Client: The site on LptA, a component of lipopolysaccharide export, offers a strand whose backbone can take hydrogen bonds, with greasy, polar and acidic side chains close together. How does a 74-residue minibinder satisfy that mixture?

The target is: MLRKILVCTIATLALAGVAGAQDMQLRLGDSLNLSQSQLEITSDSLDVDQETGVSTFGGGVVASQGGMRLTAENLRIEYSENPEDGRQRIDRLVADGGVTMVTDHEAVEARQAVYSLAEQTLEMTGDVVMVQGANVLAGERFFADLRAGTGRMSGQVRTLIDLE

The starting binder is: DPGRYKLYFFWYIRQDGKIVAFVLEIDIIDGVPKYTLLIFIVENEKELEEYFKKIIDEALKEPNVEIVFLDVNN

Computed backbone of the complex, before any changes:
């Protein structure tokens, strides 16, 4: 059996490169079936930029919905113009400053997360690490379709094994 | 002594006719603010009224509550 311990070869794997994308079935769908749950965002501060209308929550930001809990340093509300009537609508929520998302089944860390209300999707980027059971996956981007309960890690995806 | 407790209610209608409802809660106790935004999707105006009424009824159990409705559709 060619089972080498890869801990000391992490630098070697970086030199050899890794696969670009990896689909996975996530149990996030069981915990993130969010169509029937309210989204709650709490923070220590709220700042509204009067020129842009952008609202930023800061200081101990926690976003929760159903069985999902996300923490960040900042979360801002971004708007887009509805093409049918020209009115501003909340398009997405952007969490920054180091993001952790936890459900009963998975934990994901990243530098940024983007939640789209219209698409019911979550995208996490920046040194993404996902823990699922005993497995650890690392990559550049994590994308979840919250309606389907599916996810995809992409961008130099590698499996880090044997978390104790 | 009593905290300042303020609730902002607003919503908009999605293209599919469903309503995205928002409640912004500001709870200031002894100068320490806590901001909570609730986001919920309801099927129609009847459900919107029921959702908001439940939150308002609960909020009115506290003294010094201010309730504000914002019109973000006009």
């Amino acid at each position: 059996m060619l089972r080498k311990i890869l801990v000391c070869t992490i630098a070697t794997l970086a030199l050899a490169g890794v696969a670009g994308a990896q689909d996975m079935q996530l149990r996030l769908g069981d915990s993130l079936n969010l169509s029937q749950s309210q989204l709650e965002i709490t923070s220590d501060s709220l700042d509204v930029d009067q020129e842009t209308g952008v609202s930023t929550f800061g200081g101990g930001v926690v976003a929760s919905q159903g069985g999902m809990r996300l923490t960040a340093e900042n979360l801002r509300i971004e708007y887009s113009e509805n093409p049918e009537d020209g009115r501003q609508r909340i398009d997405r929520l952007v969490a920054d400053g180091g993001v952790t998302m936890v459900t009963d089944h998975e934990a994901v860390e990243a530098r940024q997360a983007v939640y789209s209300l219209a698409e019911q999707t979550l995208e996490m980027t920046g040194d993404v690490v996902m823990v699922q059971g005993a497995n650890v996956l690392a990559g550049e981007r994590f994308f979840a379709d919250l309606r389907a309960g599916t996810g995809r890690m992409s961008g130099q995806v590698r499996t880090l094994i044997d978390l104790e | 002594d009593p905290g300042r407790y303020k609730l902002y209610f607003f919503w908009y209608i999605r293209q599919d006719g469903k309503i995205v409802a928002f409640v912004l809660e500001i709870d200031i106790i002894d100068g320490v603010p806590k901001y909570t935004l609730l986001i919920f999707i309801v099927e129609n105006e009847k459900e919107l009224e029921e959702y908001f009424k439940k939150i308002i009824d609960e909020a009115l159990k506290e003294p010094n509550v201010e309730i504000v409705f914002l019109d973000v559709n006009n």

Consultant: It begins by pairing its third strand with the target's: binder Y35, L37 and I39 make backbone hydrogen bonds to target S43, I41 and L39. All structures and binding outcomes here are computed, not measured. Each variant is compared with the template, the best design so far.

Client: What does L38R do, in that third strand?

Consultant: It ranks far better and becomes the template. Leucine lies against target E40, while arginine keeps that contact and also reaches target Q38. A long, positive side chain probably suits an acid and an amide better than a hydrocarbon does.

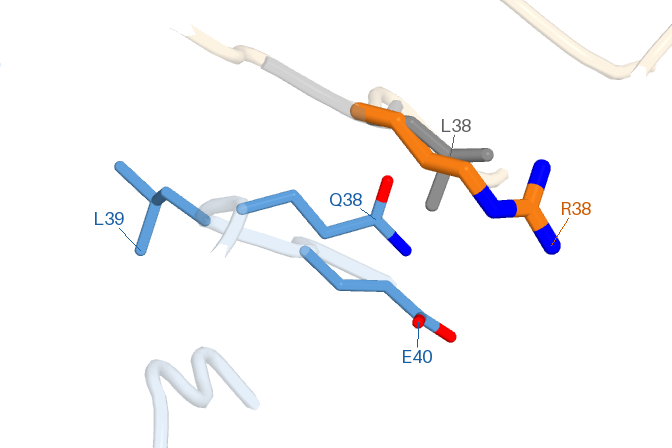
L38R beside target Q38, L39 and E40, with the old side chain gray, the new one orange and target residues blue. These views use one predicted model apiece and draw its polar contacts as dashes; the discussion ignores those that don't recur across predictions.

Client: And proline at the same position, R38P?

Consultant: That ranks far worse, so R38 stays. Where arginine meets target Q38 and E40, the proline variant has no reliable placement at all. Proline lacks a backbone NH and fits strands poorly, so it may distort the pairing segment.

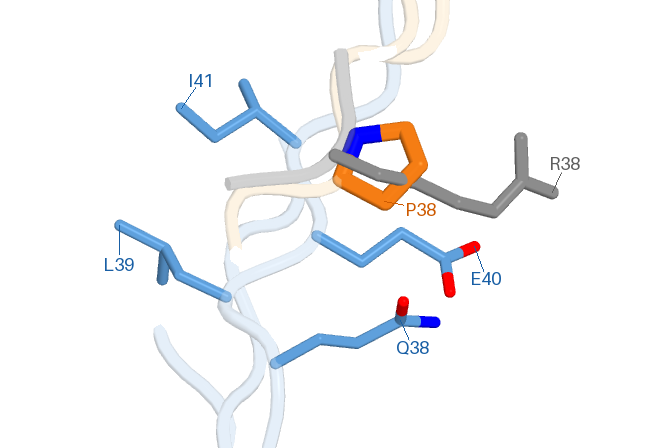
R38P laid onto the earlier pose, with target Q38, L39, E40 and I41.

Client: What about Y51L, in the binder's helix?

Consultant: It is predicted to destabilize the complex and is dropped. Tyrosine hydrogen bonds to target Q38, whereas leucine finds no lasting partner, and binder F40 also loses touch with target S37. The tyrosine's reach and hydroxyl seem useful here.

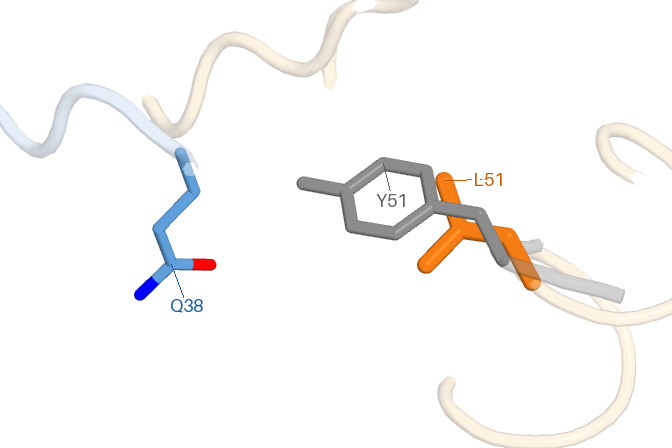
Y51L with target Q38.

Client: Back in the third strand, how does L37R fare?

Consultant: It ranks far worse, and the template keeps leucine. Besides its backbone bond, L37 rests against target I41 and F57. With arginine, the binding arrangement is uncertain, plausibly because a charge is costly to bury among those nonpolar groups.

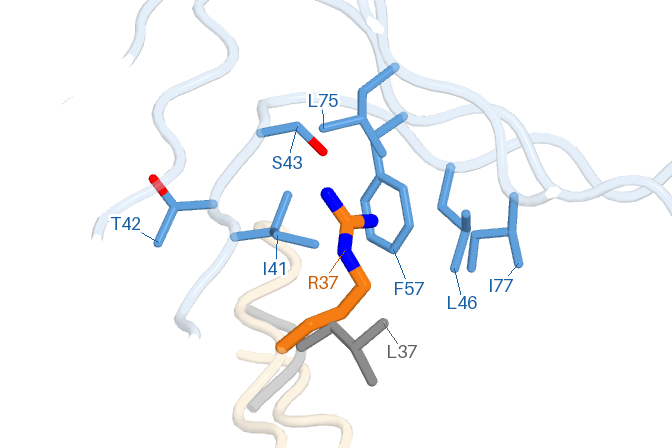
L37R laid onto the earlier pose, with target residues including I41, L46, F57 and I77.

Client: And I39R, two residues along?

Consultant: The prediction is a strongly destabilized complex, so I39 remains. Isoleucine pairs with the backbone of target L39 and nestles against target L39 and L117; the arginine variant cannot be placed with confidence. Side chains alternate along a strand, so binder 37 and 39 likely share a greasy environment, while 38 faces the polar side.

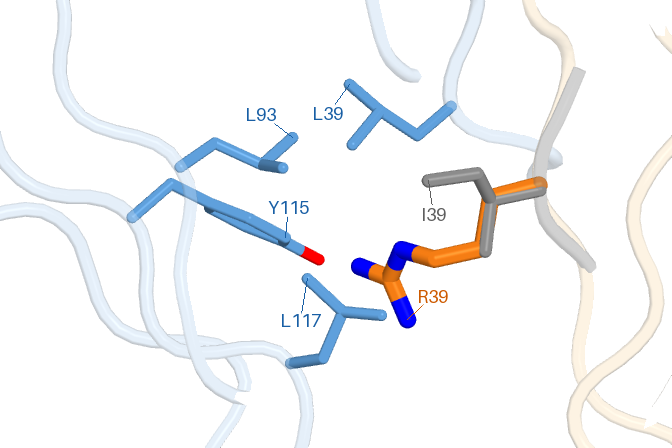
I39R laid onto the earlier pose, with target L39, L93, Y115 and L117.

Client: What happens with F40K?

Consultant: This variant ranks better and is the new template. Phenylalanine lies along target Q36, S37 and Q38, while lysine contacts just Q38. The footprint shrinks, so the gain may come from matching a polar stretch with a flexible, water-friendly side chain.

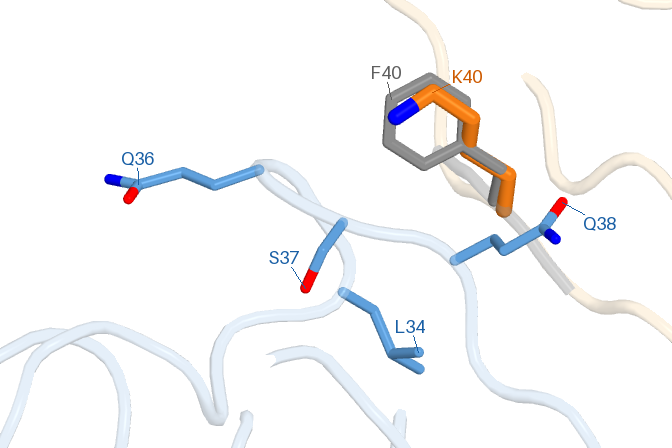
F40K with target L34, Q36, S37 and Q38.

Client: Suppose L37V and K40T come together?

Consultant: The pair ranks far worse, and neither is kept. In the template, L37 touches target F57 and K40 touches target Q38, but the variant gives no dependable model of the complex. Both replacements are shorter and may fall short of their partners, though the blame cannot be divided.

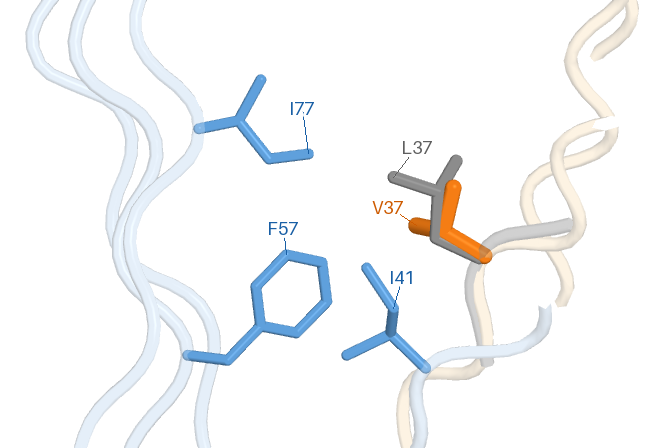
L37V with target I41, F57 and I77.

Client: How about Y35L, earlier in that strand?

Consultant: It is predicted to destabilize the complex greatly, so tyrosine stays. Y35 bonds to the backbone of target S43 and spreads over target D44, S45 and L46. With leucine, the binder's position is unresolved. A flat ring may cover this partly polar surface in a way a branched chain cannot.

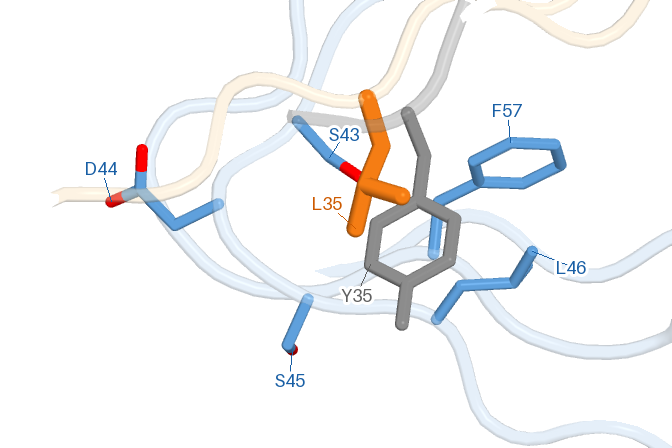
Y35L with target S43, D44, S45, L46 and F57.

Client: What of R14Y in the first strand, with I28T in the second?

Consultant: Together they rank far better, and both enter the template. R14 only grazes target L117, Y14 only grazes target R87, and position 28 has no consistent contact either way. The larger change is nearby: binder Q15 replaces Y12 against target R89 and in hydrogen bonding to the backbone of target I90, while binder D16 gains a salt bridge to R89. That rearrangement may explain the gain, but neither mutation can claim it alone.

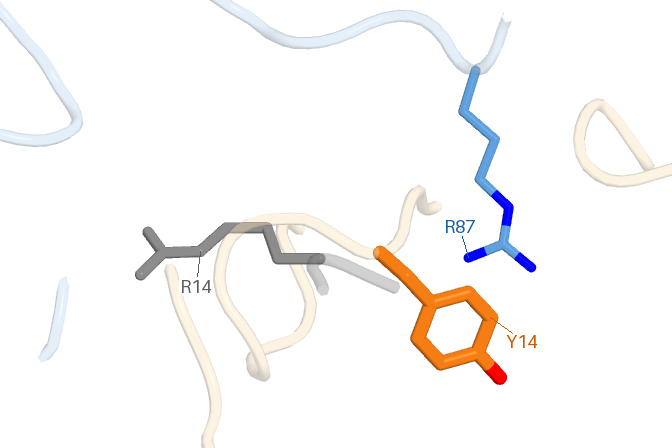
R14Y with target R87, the old binder laid onto the new pose.

Client: And Y5K with Y14P, both in the first strand?

Consultant: The ranking is about the same, so the template stands. Position 5 stays out of steady contact, and proline brushes target R87 and Q88. Binder V20 gains contact with target I90, while binder K34 loses its salt bridge to target D44 and binder I41 its backbone bond to target L34. These shifts may offset one another.

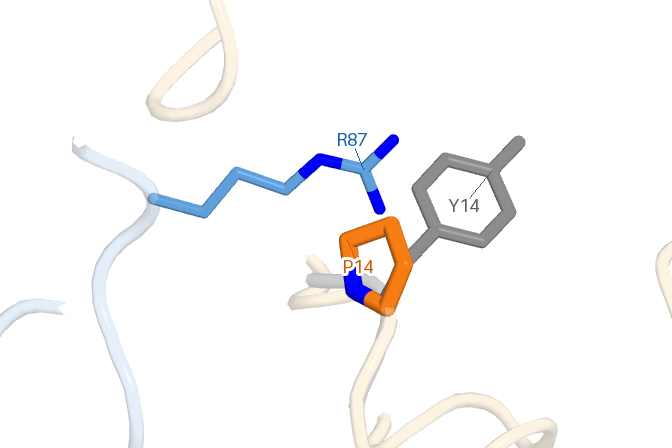
Y14P with target R87.

Client: What does Y14N do by itself?

Consultant: It ranks worse, and Y14 is retained. Asparagine loses the faint contact with target R87. Binder Y12 returns to target R89 and I90, and the Q15 hydrogen bond and D16 salt bridge disappear. Position 14 thus seems to influence how its neighbors sit. Since the proline variant holds level, an aromatic ring is not clearly required.

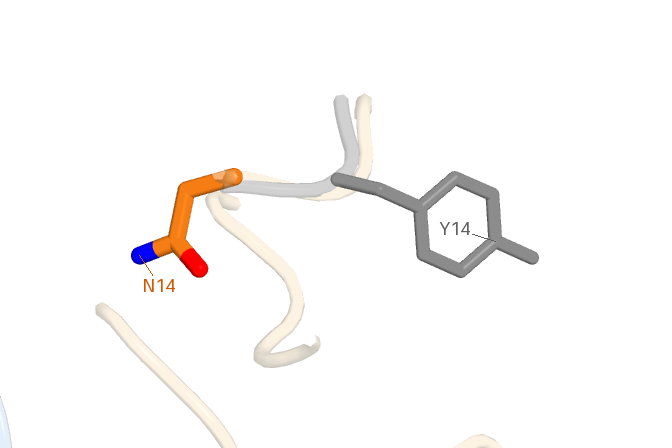
Y14N, the old binder laid onto the new pose, with no target residue near enough to draw.

Client: How do L24Y, in the second strand, and Y35H do together?

Consultant: Predicted stability hardly changes, and neither is adopted. Tyrosine at 24 meets target L46 as leucine does. Histidine keeps the backbone bond to target S43 and covers S45 and L46, though not D44, while binder R38 gains contact with target E40. Set beside Y35L, this suggests that a flat ring is what counts at 35.

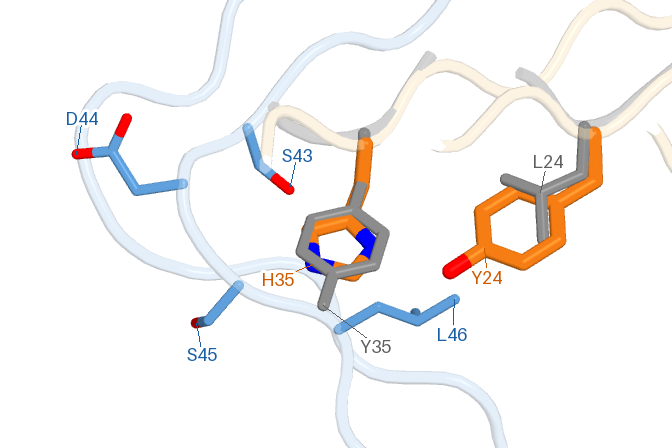
Y35H and L24Y with target S43, D44, S45 and L46.

Client: What about a ring at 37, with L37F?

Consultant: It ranks level with the template, which keeps L37. Phenylalanine preserves the backbone bond to target I41 and the contact with F57, and adds side-chain contacts with target I41 and I77. The patch apparently accepts a larger hydrophobic group without rewarding it.

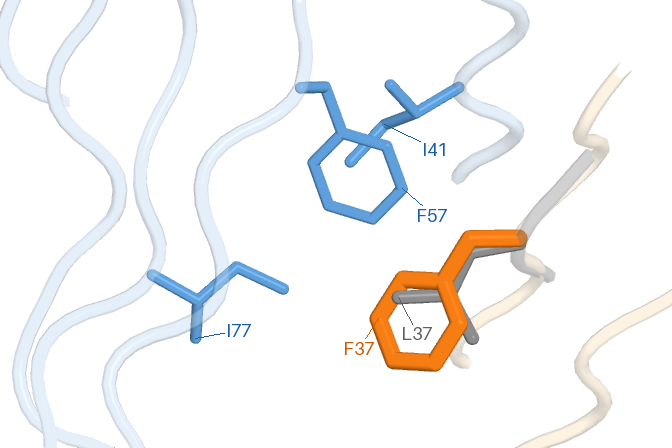
L37F with target I41, F57 and I77.

Client: And P33V with T36S, in the third strand?

Consultant: They leave the ranking essentially unchanged and are not carried forward. Either residue at 33 merely skims target D44. T36 leans on target E40 and T42, whereas serine hydrogen bonds to E40, perhaps an even trade.

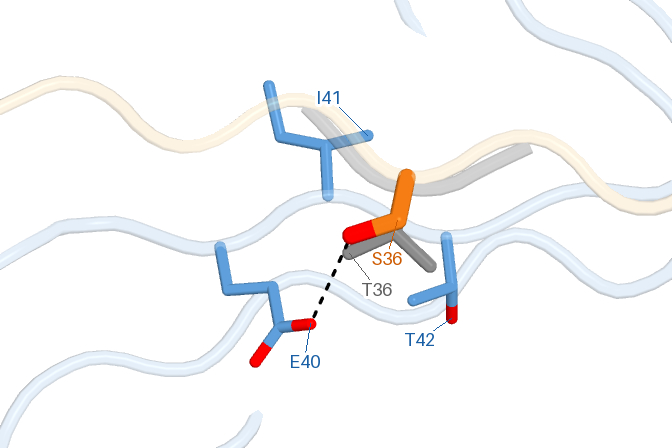
T36S with target E40, I41 and T42.

Client: What comes of K40R?

Consultant: The complex is predicted to be about as stable, so lysine stays. Both residues contact target Q38, but arginine lacks the hydrogen bond that lysine now makes to the backbone of target S35. That bond may matter less than having a long, charged side chain.

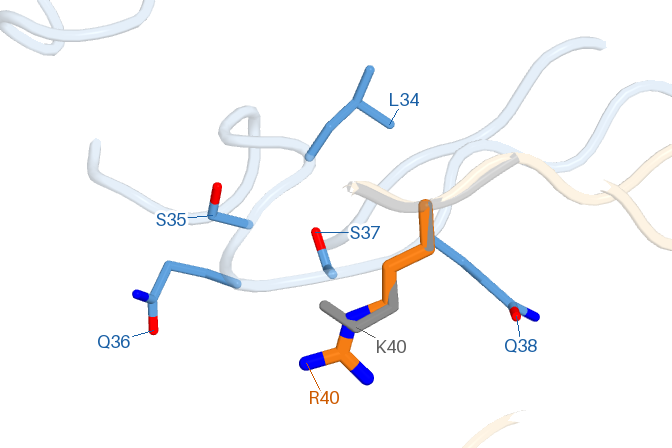
K40R with target L34, S35, Q36, S37 and Q38.

Client: And Q15F in the first strand, with K18L in the second?

Consultant: This pair ranks worse and is set aside. Phenylalanine sits against target R89 and A118 but cannot make glutamine's hydrogen bond to the I90 backbone, and leucine loses lysine's slight contact with target S35. Binder I39 gains target L117, but the D16 salt bridge and binder I41's backbone bond to target L34 vanish. The lost polar bonds probably outweigh the new contacts, though neither mutation is isolated.

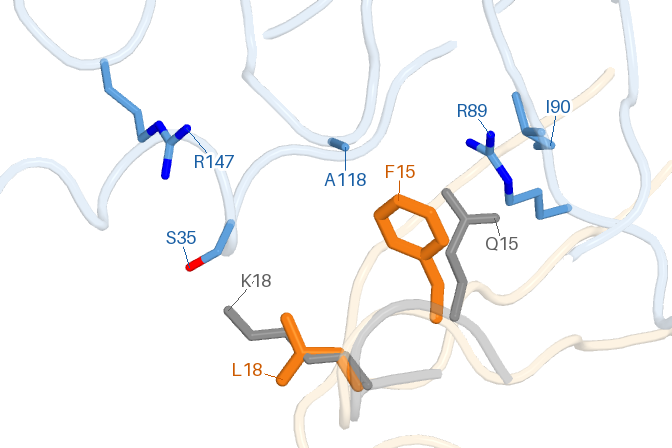
Q15F and K18L with target S35, R89, I90, A118 and R147.

Client: Which design is best overall?

Consultant: The one carrying R14Y, I28T, L38R and F40K. It ranks far better than the start, and its interface is predicted with confidence.

Its sequence is: DPGRYKLYFFWYIYQDGKIVAFVLEIDTIDGVPKYTLRIKIVENEKELEEYFKKIIDEALKEPNVEIVFLDVNN

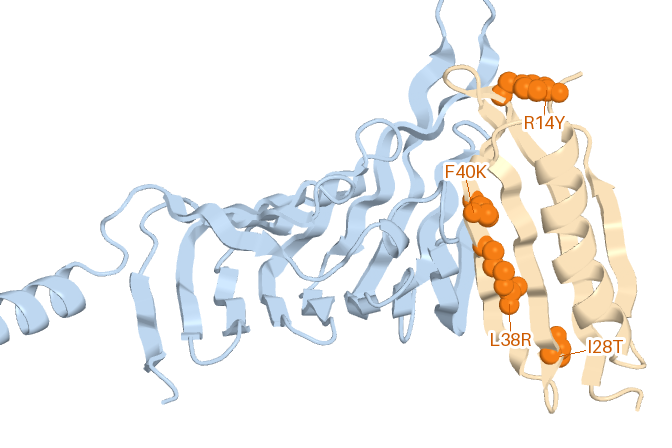
The whole final complex, with the target pale blue, the binder pale orange and side chains that differ from the start as orange spheres.

Client: So what does this target want from a binder?

Consultant: The predictions favor a strand paired through binder 35, 37, 39 and 41, with two distinct faces. One takes a flat ring at 35, leucine or phenylalanine at 37 against target F57, and a hydrophobic residue such as isoleucine at 39. The other takes a small hydroxyl side chain at 36, arginine at 38, which forms a salt bridge with target E40 in the final model, and lysine or arginine at 40.

Around the strand, they favor keeping the polar links from binder Y51 to target Q38, Q15 to the target I90 backbone, and D16 to target R89, with tyrosine preferred over asparagine at 14. They argue against arginine at 37 or 39, proline at 38, leucine at 35 or 51, and shortening 37 and 40 together.